# Tuning a minibinder against a putative bacterial 1-deoxy-D-xylulose-5-phosphate synthase

The starting design is a 65-residue minibinder that lays its second and third helices against the C-terminal end of the target, a sequence from a putative bacterial 1-deoxy-D-xylulose-5-phosphate synthase. Every structure and outcome here is computed, not measured.

Target: MVLTKIQKRLRRMIIENSFRSNACHIGSALSAIEIIVEIFSKMGKNDLFVFSKASGVAALYVILAEKGYFPKDKVAYYLKKYPLASKEVPGVLHSVGSLGHGLPVATGLALADRKRDIYVLMSDGELQCGTTWECLLFIKQHKIKNLKIYCDWNRLQACGKIKDILDLPYDFLRKRGIKMIKTIKGKGVNFMENRYEWHYWNLSEFQFKQAMKELD

Starting design: MSEEIRRAIQNVARKVEETGDVQSPEVKAAYTEAFEVIAADPDEADRKEGMDELSEVVNEGYQRQ

Structure prediction before any mutation:
């Protein structure tokens, strides 16, 4: 896999800070980083971003530091103290607690000021939450047009038969305006790509060195 | 795939069965040892095959939990 210099640099930051903080969910952070970069590239100065994922927050904190919300040497500190997104971290609008609550928050923000865009990045696991579907009904009823919904979709096989799941949830959600982004868990680090253990595990020193070598 | 890689992966599988917990310290330590054995192999195809097999052992353990 060929990564750009910027893609490698951001991944090195994720790996370094995850190792220093003994963080898990590294595979999810590696899958989400380009989505977060895209969202920030599209945001205007008055726009807001809600990170709803229960995993992969290292990618968010790296980008917030890159944007100057806090010093880069604080990423490992925040990742250790707040392994789920927390409003205590500068630039984070929503503290992640129960699954499925970020989209309702983003929906309310979009309704409250229709002249700004609200971006939300949710996990594919949140598609199983009733609150997600309630928000979709609410968005349609109130004709909310300023909510940009991104879904990090990396559990293709976990959703049942590939044919049935790809046809049903993918097409339906796209028609409702959700950007379903197929990602590779662990993208950019060969020993992590598509390997479940890297959702939960932290890096050994040897594995850290191997990941940094791959991203050099 | 070398015999050394096979033995290391077998040890991970054994620890998964003995503990019943893929996330136990024993499984993680065995995985790390297998990872190091695989990484030291000079043959790129053997390293890739070894990593795929190692991950399959862990994934099977998750599915049984």
């Amino acid at each position: 896999m060929v990564l750009t210099k910027i893609q490698k640099r951001l991944r090195r930051m994720i790996i370094e800070n995850s190792f220093r903080s003994n963080a898990c969910h590294i595979g999810s952070a590696l899958s989400a980083i380009e989505i977060i970069v895209e969202i920030f590239s599209k945001m205007g100065k008055n726009d807001l971003f809600v990170f709803s994922k229960a995993s992969g927050v290292a990618a968010l904190y790296v980008i917030l530091a890159e944007k100057g919300y806090f010093p880069k040497d604080k990423v490992a500190y925040y990742l250790k103290k707040y392994p789920l997104a927390s409003k205590e971290v500068p630039g984070v609008l929503h503290s992640v607690g129960s699954l499925g609550h970020g989209l309702p928050v983003a929906t309310g923000l979009a309704l409250a000021d229709r002249k700004r865009d609200i971006y939300v990045l949710m996990s594919d696991g949140e598609l199983q939450c009733g609150t997600t579907w309630e928000c979709l009904l609410f968005i349609k009823q109130h004709k909310i047009k300023n909510l940009k919904i991104y879904c990090d979709w990396n559990r293709l096989q976990a959703c049942g038969k590939i044919k049935d799941i790809l046809d049903l949830p993918y097409d339906f959600l796209r028609k409702r305006g959700i950007k379903m982004i197929k990602t590779i868990k662990g993208k950019g680090v060969n020993f992590m790509e598509n390997r479940y253990e890297w959702h939960y595990w932290n890096l050994s020193e040897f594995q850290f060195k191997q990941a940094m070598k791959e991203l050099d | 795939m070398s015999e050394e890689i096979r033995r290391a992966i077998q040890n991970v599988a054994r620890k998964v069965e003995e503990t019943g917990d893929v996330q136990s310290p024993e499984v993680k330590a065995a995985y790390t040892e297998a990872f190091e054995v695989i990484a030291a192999d000079p043959d790129e195809a053997d390293r890739k095959e070894g990593m795929d097999e190692l991950s399959e052992v862990v994934n099977e353990g998750y599915q049984r939990q």

Below, residues numbered up to 65 are the binder's, and all higher numbers are the target's. The site is rich in aromatics (Phe191, Tyr196, Tyr200, Trp201, Phe206), interspersed with polar side chains such as Arg195, Glu197 and Gln207. Each variant is made from, and compared with, the best design so far, called the incumbent.

## 1. K28F and V58N

Lys28 on helix 2 and Val58 on helix 3 both rest on the target's Trp201. The variant ranks far worse and has no reliable pose. Polar asparagine may cover the indole poorly, or rigid phenylalanine may not fit where lysine does.

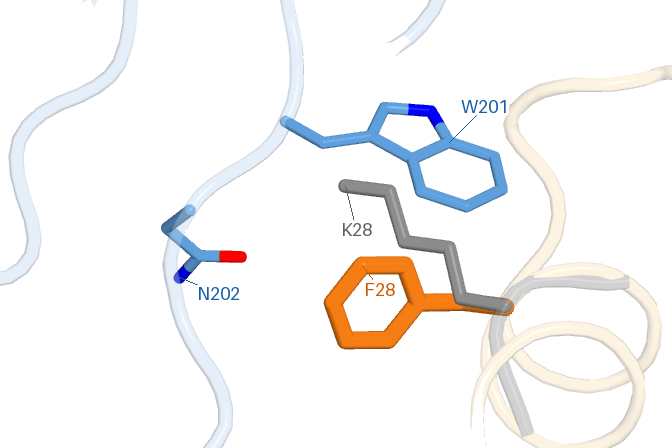
K28F laid onto the incumbent's pose, with the old side chain gray, the new one orange, and target Trp201 and Asn202 blue. Here and below, any dashes link polar atoms that lie close in one sampled model; the description keeps to bonds found in a majority of the models.

## 2. Y31F, E36W and M51W

Tyr31 hydrogen-bonds to Glu197 and touches Trp201, Glu36 meets Phe206, and Met51 lies against Phe191 and Arg195. Replacing them ranks far worse, leaving the placement uncertain. Phenylalanine lacks tyrosine's hydrogen-bonding hydroxyl, and the tryptophans could add crowding.

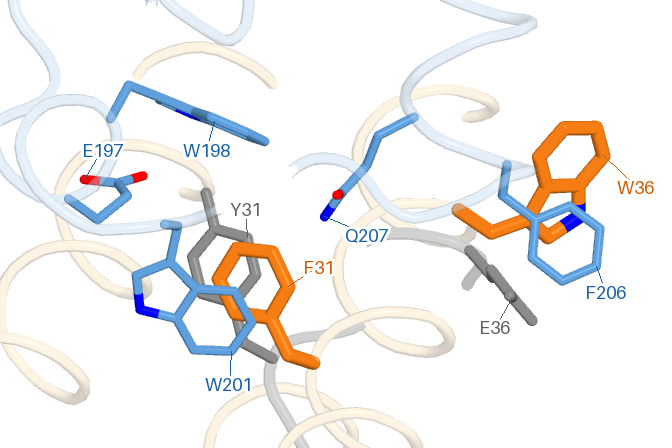
Y31F and E36W near target Glu197, Trp201 and Phe206.

## 3. E36D and N59S

Both changes shorten a side chain that meets a target ring: Glu36 at Phe206 and Asn59 at Tyr196. This pair ranks worse. With no dependable model of the complex, lost reach is only a guess at the cause.

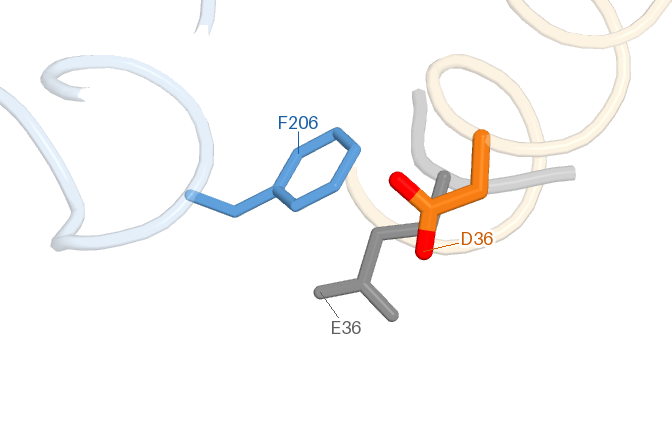
E36D beside target Phe206.

## 4. E44K, E56A and N59H

On helix 3, Glu44 and Glu56 make no lasting target contact, while Asn59 touches Tyr196. The variant ranks about the same, so the incumbent stays. His59 still meets Tyr196, and Lys44 and Ala56 remain unengaged, which probably explains the tie.

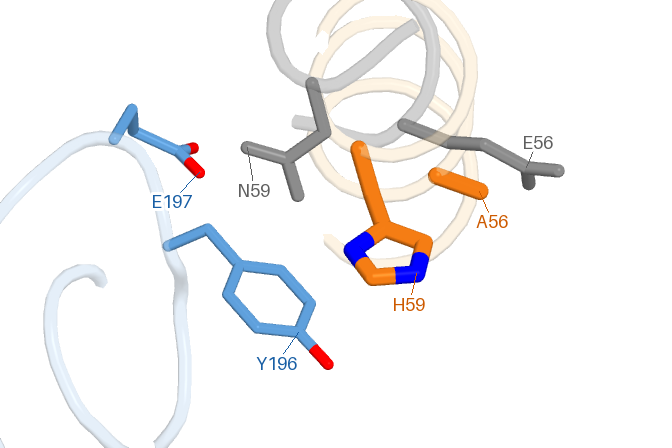
N59H and E56A with target Tyr196 and Glu197.

## 5. S55T, V58S and Y62Q

Ser55 hydrogen-bonds to Arg195 and Glu197; further along helix 3, Val58 covers Trp201 and Tyr62 leans on Tyr200. The result ranks far worse, with no convincing placement. Removing nonpolar surface from these target rings is a plausible cost, as is threonine's added methyl.

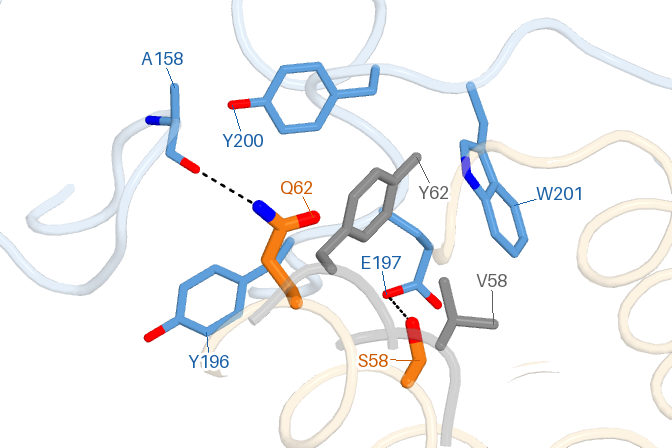
Y62Q and V58S near target Tyr196, Tyr200 and Trp201.

## 6. Q23N, F35V and N59H

Gln23 reaches Tyr200 from a loop, Phe35 on helix 2 sits among Phe191, Phe206, Gln207 and Gln210, and Asn59 meets Tyr196. Together the changes rank worse, and the pose is unresolved. Since variant 4 tolerates His59, suspicion falls on the other two, particularly the short, branched valine.

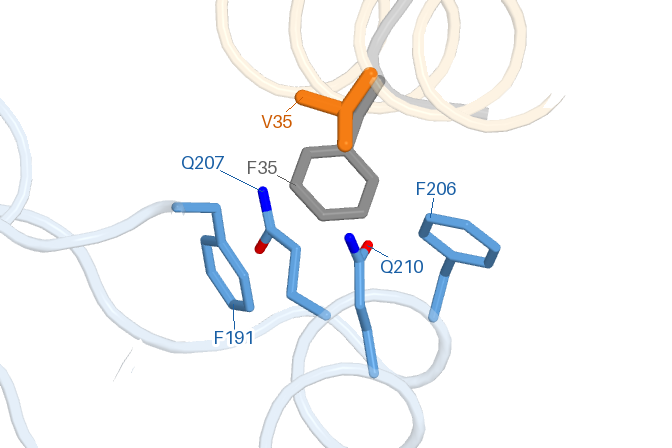
F35V among target Phe191, Phe206, Gln207 and Gln210.

## 7. K48W and S55L

Lys48 has no regular partner on the target, whereas Ser55 bonds to Arg195 and Glu197. This one ranks far worse and cannot be placed with confidence. Leucine would put a larger, nonpolar group between charged residues, though the tryptophan may share the blame.

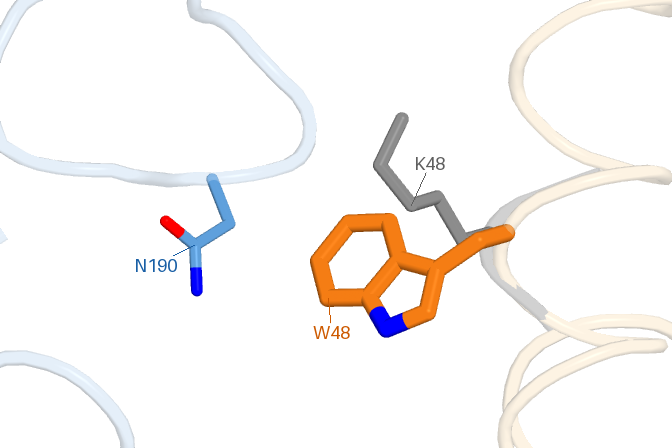
K48W overlaid on the incumbent's pose, with target Asn190.

## 8. K28M and Y31V

Lys28 and Tyr31 both contact Trp201, and Tyr31 also bonds to Glu197. The variant ranks worse. Its contacts are uncertain, but valine offers neither a ring nor a hydroxyl, so it probably fills neither of tyrosine's roles.

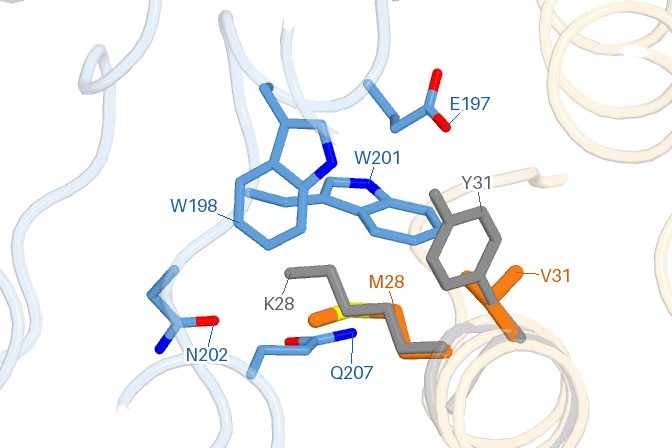
Y31V and K28M superimposed on the incumbent's pose, near target Glu197 and Trp201.

## 9. F35V and E36I

Neighbours Phe35 and Glu36 share the target's Phe206, with Phe35 also reaching Phe191, Gln207 and Gln210. The double change ranks far worse and yields no trustworthy pose. Adjacent beta-branched residues may destabilize helix 2 as well as fit this patch badly.

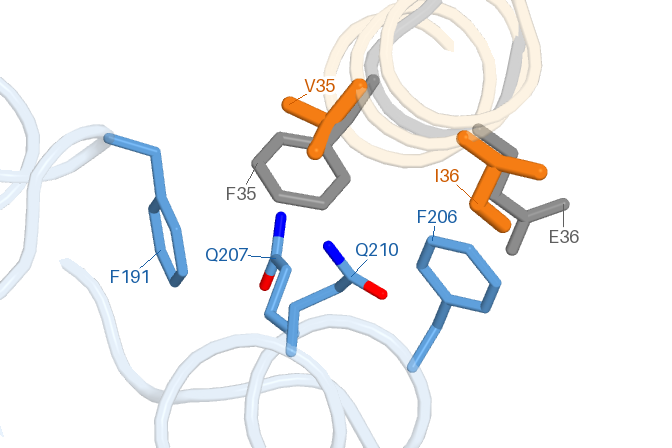
F35V and E36I laid onto the incumbent's pose, by target Phe191 and Phe206.

## 10. Q23S, T32Y and F35M

Gln23 touches Tyr200, Thr32 only grazes Ser204 and Gln207, and Phe35 occupies the patch around Phe206. The combination ranks far worse. No clear pose emerges to explain it, though tyrosine could be too large for position 32.

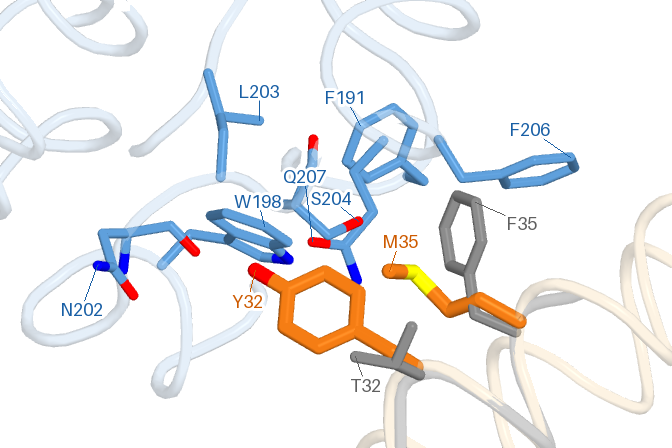
F35M and T32Y overlaid on the incumbent's pose, near target Ser204, Phe206 and Gln207.

## 11. K28F, M51W and S55D

Lys28 lies on Trp201, Met51 meets Phe191 and Arg195, and Ser55 links Arg195 with Glu197. Against the incumbent this ranks far worse, without a settled placement. Aspartate might repel Glu197, but both aromatic changes also appear in earlier losses, so the cause stays open.

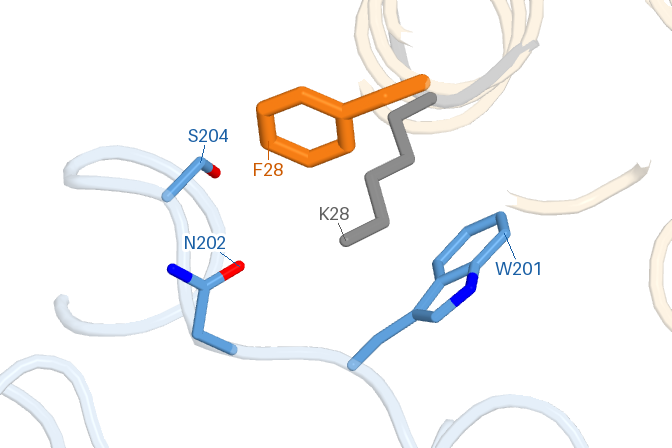
K28F superimposed on the incumbent's pose, with target Trp201, Asn202 and Ser204.

## 12. V22A, E36D and Y62F

Loop residue Val22 brushes Trp201, Glu36 meets Phe206, and Tyr62 rests on Tyr200. The ranking is essentially unchanged, and nothing is kept. Ala22 and Asp36 preserve the old contacts, Phe62 spreads over Tyr196, Glu197, Tyr200 and Trp201, and Tyr31 gains a hydrogen bond to Trp198. Extra contacts evidently need not raise the rank. Tolerance of Asp36 here also hints that N59S is the trouble in variant 3.

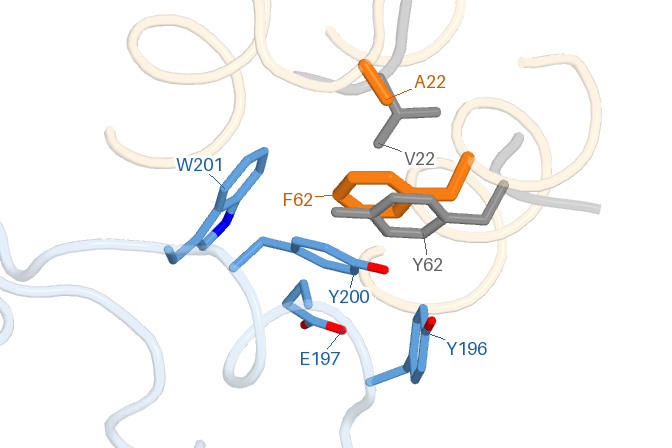
Y62F and V22A with target Tyr196, Glu197, Tyr200 and Trp201.

## 13. F35V, D52Y and S55K

Phe35 contacts the Phe206 patch, Asp52 forms a salt bridge with Arg195, and Ser55 bonds to that arginine and Glu197. The variant ranks far worse, its pose undetermined. Removing a negative charge and adding a positive one beside Arg195 is likely unfavourable, on top of any cost from valine.

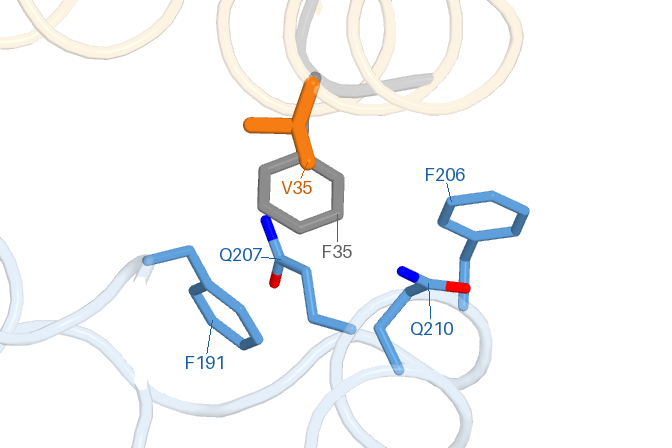
F35V laid onto the incumbent's pose, among target Phe191, Phe206 and Gln207.

## 14. P25S, N59H and Y62F

Pro25, early in helix 2, has no persistent target contact; Asn59 touches Tyr196 and Tyr62 touches Tyr200. This set ranks better, and all three changes enter the new incumbent.

His59 keeps Tyr196, Phe62 meets Glu197, Tyr200 and Trp201, and Val58 now also touches Glu197. Broader packing may help, yet His59 and Phe62 each appear in an earlier tie. The gain could come from pairing them, or from a backbone effect of Ser25, which still makes no steady contact.

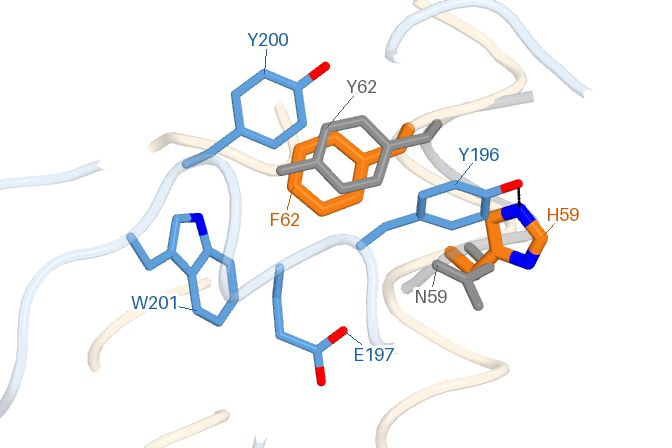
Y62F and N59H against target Tyr196, Glu197, Tyr200 and Trp201.

## 15. F35Y and H59L

Phe35 sits among Phe191, Phe206, Gln207 and Gln210, and the recently added His59 lies on Tyr196. The pair ranks far worse than the new incumbent and lacks a credible pose. A hydroxyl on a rigid ring may find no room at 35, or leucine may suit Tyr196 less than flat, polar histidine does.

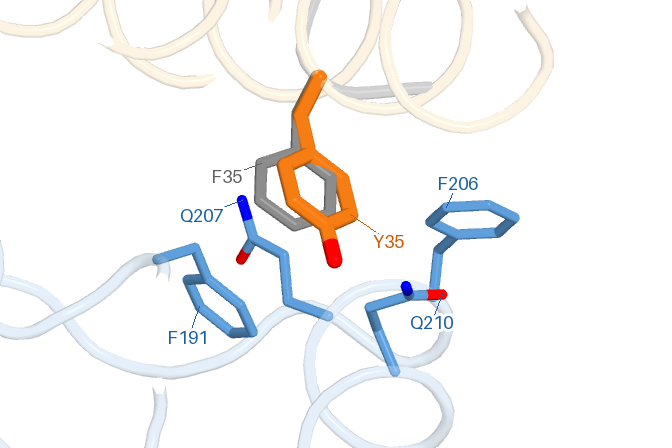
F35Y overlaid on the incumbent's pose, with target Phe191, Phe206, Gln207 and Gln210.

## 16. D52K and V58R

Asp52 pairs with Arg195, and Val58 nestles against Glu197 and Trp201. With both made positive, the design ranks far worse and its placement is doubtful. Lys52 would turn the salt bridge into repulsion, and arginine is probably too bulky for valine's spot.

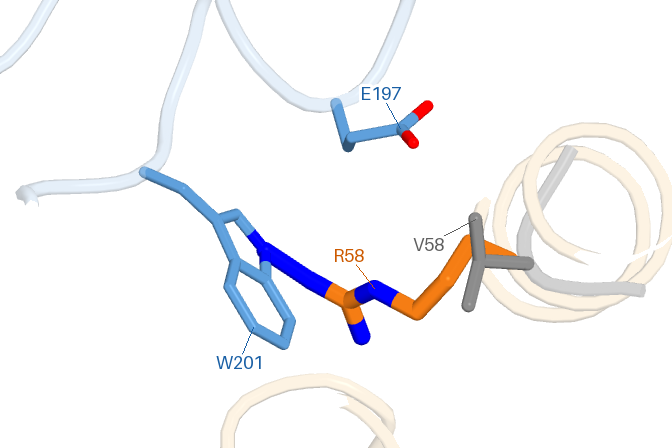
V58R beside target Glu197 and Trp201.

## 17. F35Q and E36K

Phe35 touches Phe191, Phe206, Gln207 and Gln210, while Glu36 touches Phe206. The variant ranks far better and becomes the incumbent.

Gln35 and Lys36 both stay against Phe206, and Gln35 hydrogen-bonds to Gln207. Elsewhere on helix 2, Thr32 now meets Phe206 and bonds to Gln207, and Lys28 bonds to Asn202. Ala39 loses Phe206, and Met51 loses Arg195. Slim, flexible glutamine may let the helix settle into these hydrogen bonds while supplying an amide that valine, methionine and tyrosine lack. Lysine's methylenes can cover a ring too, and neither change can be credited alone.

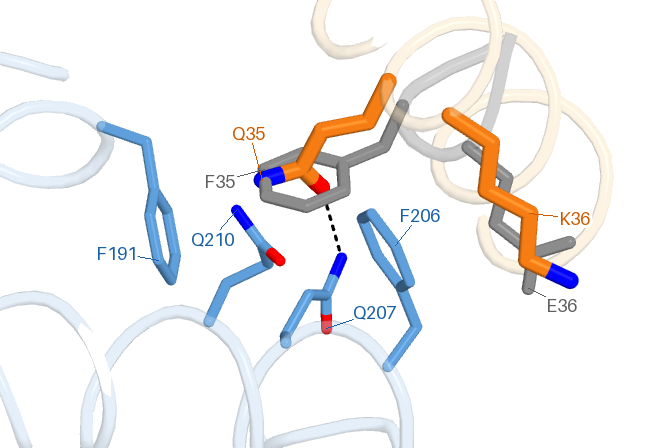
F35Q and E36K with target Phe191, Phe206, Gln207 and Gln210.

## The final design and what this target wants

Variant 17 is the overall best, carrying P25S, F35Q, E36K, N59H and Y62F. It ranks far better than the start, and its interface is predicted with confidence.

Final design: MSEEIRRAIQNVARKVEETGDVQSSEVKAAYTEAQKVIAADPDEADRKEGMDELSEVVHEGFQRQ

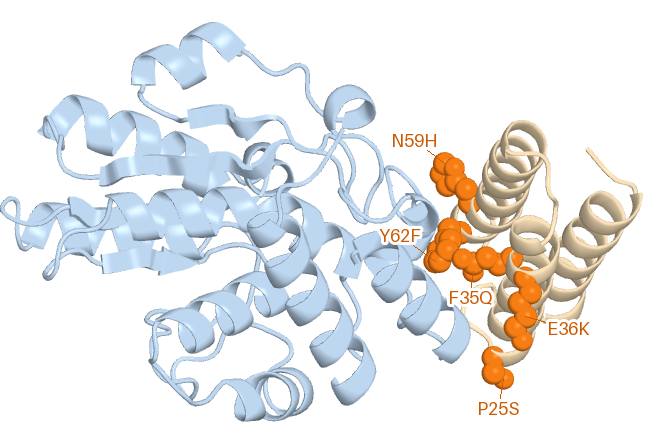
The final complex, with the target pale blue, the binder pale orange and side chains that differ from the start as orange spheres.

The predictions favor surrounding the target's Trp201 with nonpolar surface, supplied by Val27, the stem of Lys28, Tyr31, Val58 and Phe62. Position 62 suits an aromatic ring, which also covers Tyr200, and position 59 suits histidine or asparagine against Tyr196. Flexible Met51 covers Phe191.

They also favor matched partners for the target's polar groups: an acid at 52 for Arg195, and the hydroxyls of Tyr31 and small Ser55 for Glu197. Around Phe206 and Gln207, the preferred set is Thr32, Gln35 and Lys36, polar residues that all touch the ring, with the first two also hydrogen-bonding to Gln207.

Because the changes come in groups, the warnings are inferences. The predictions argue against large aromatics at 28, 32 and 51, anything bigger than serine at 55, polar replacements at 58, valine, methionine or tyrosine at 35, and giving up Tyr31 or Asp52.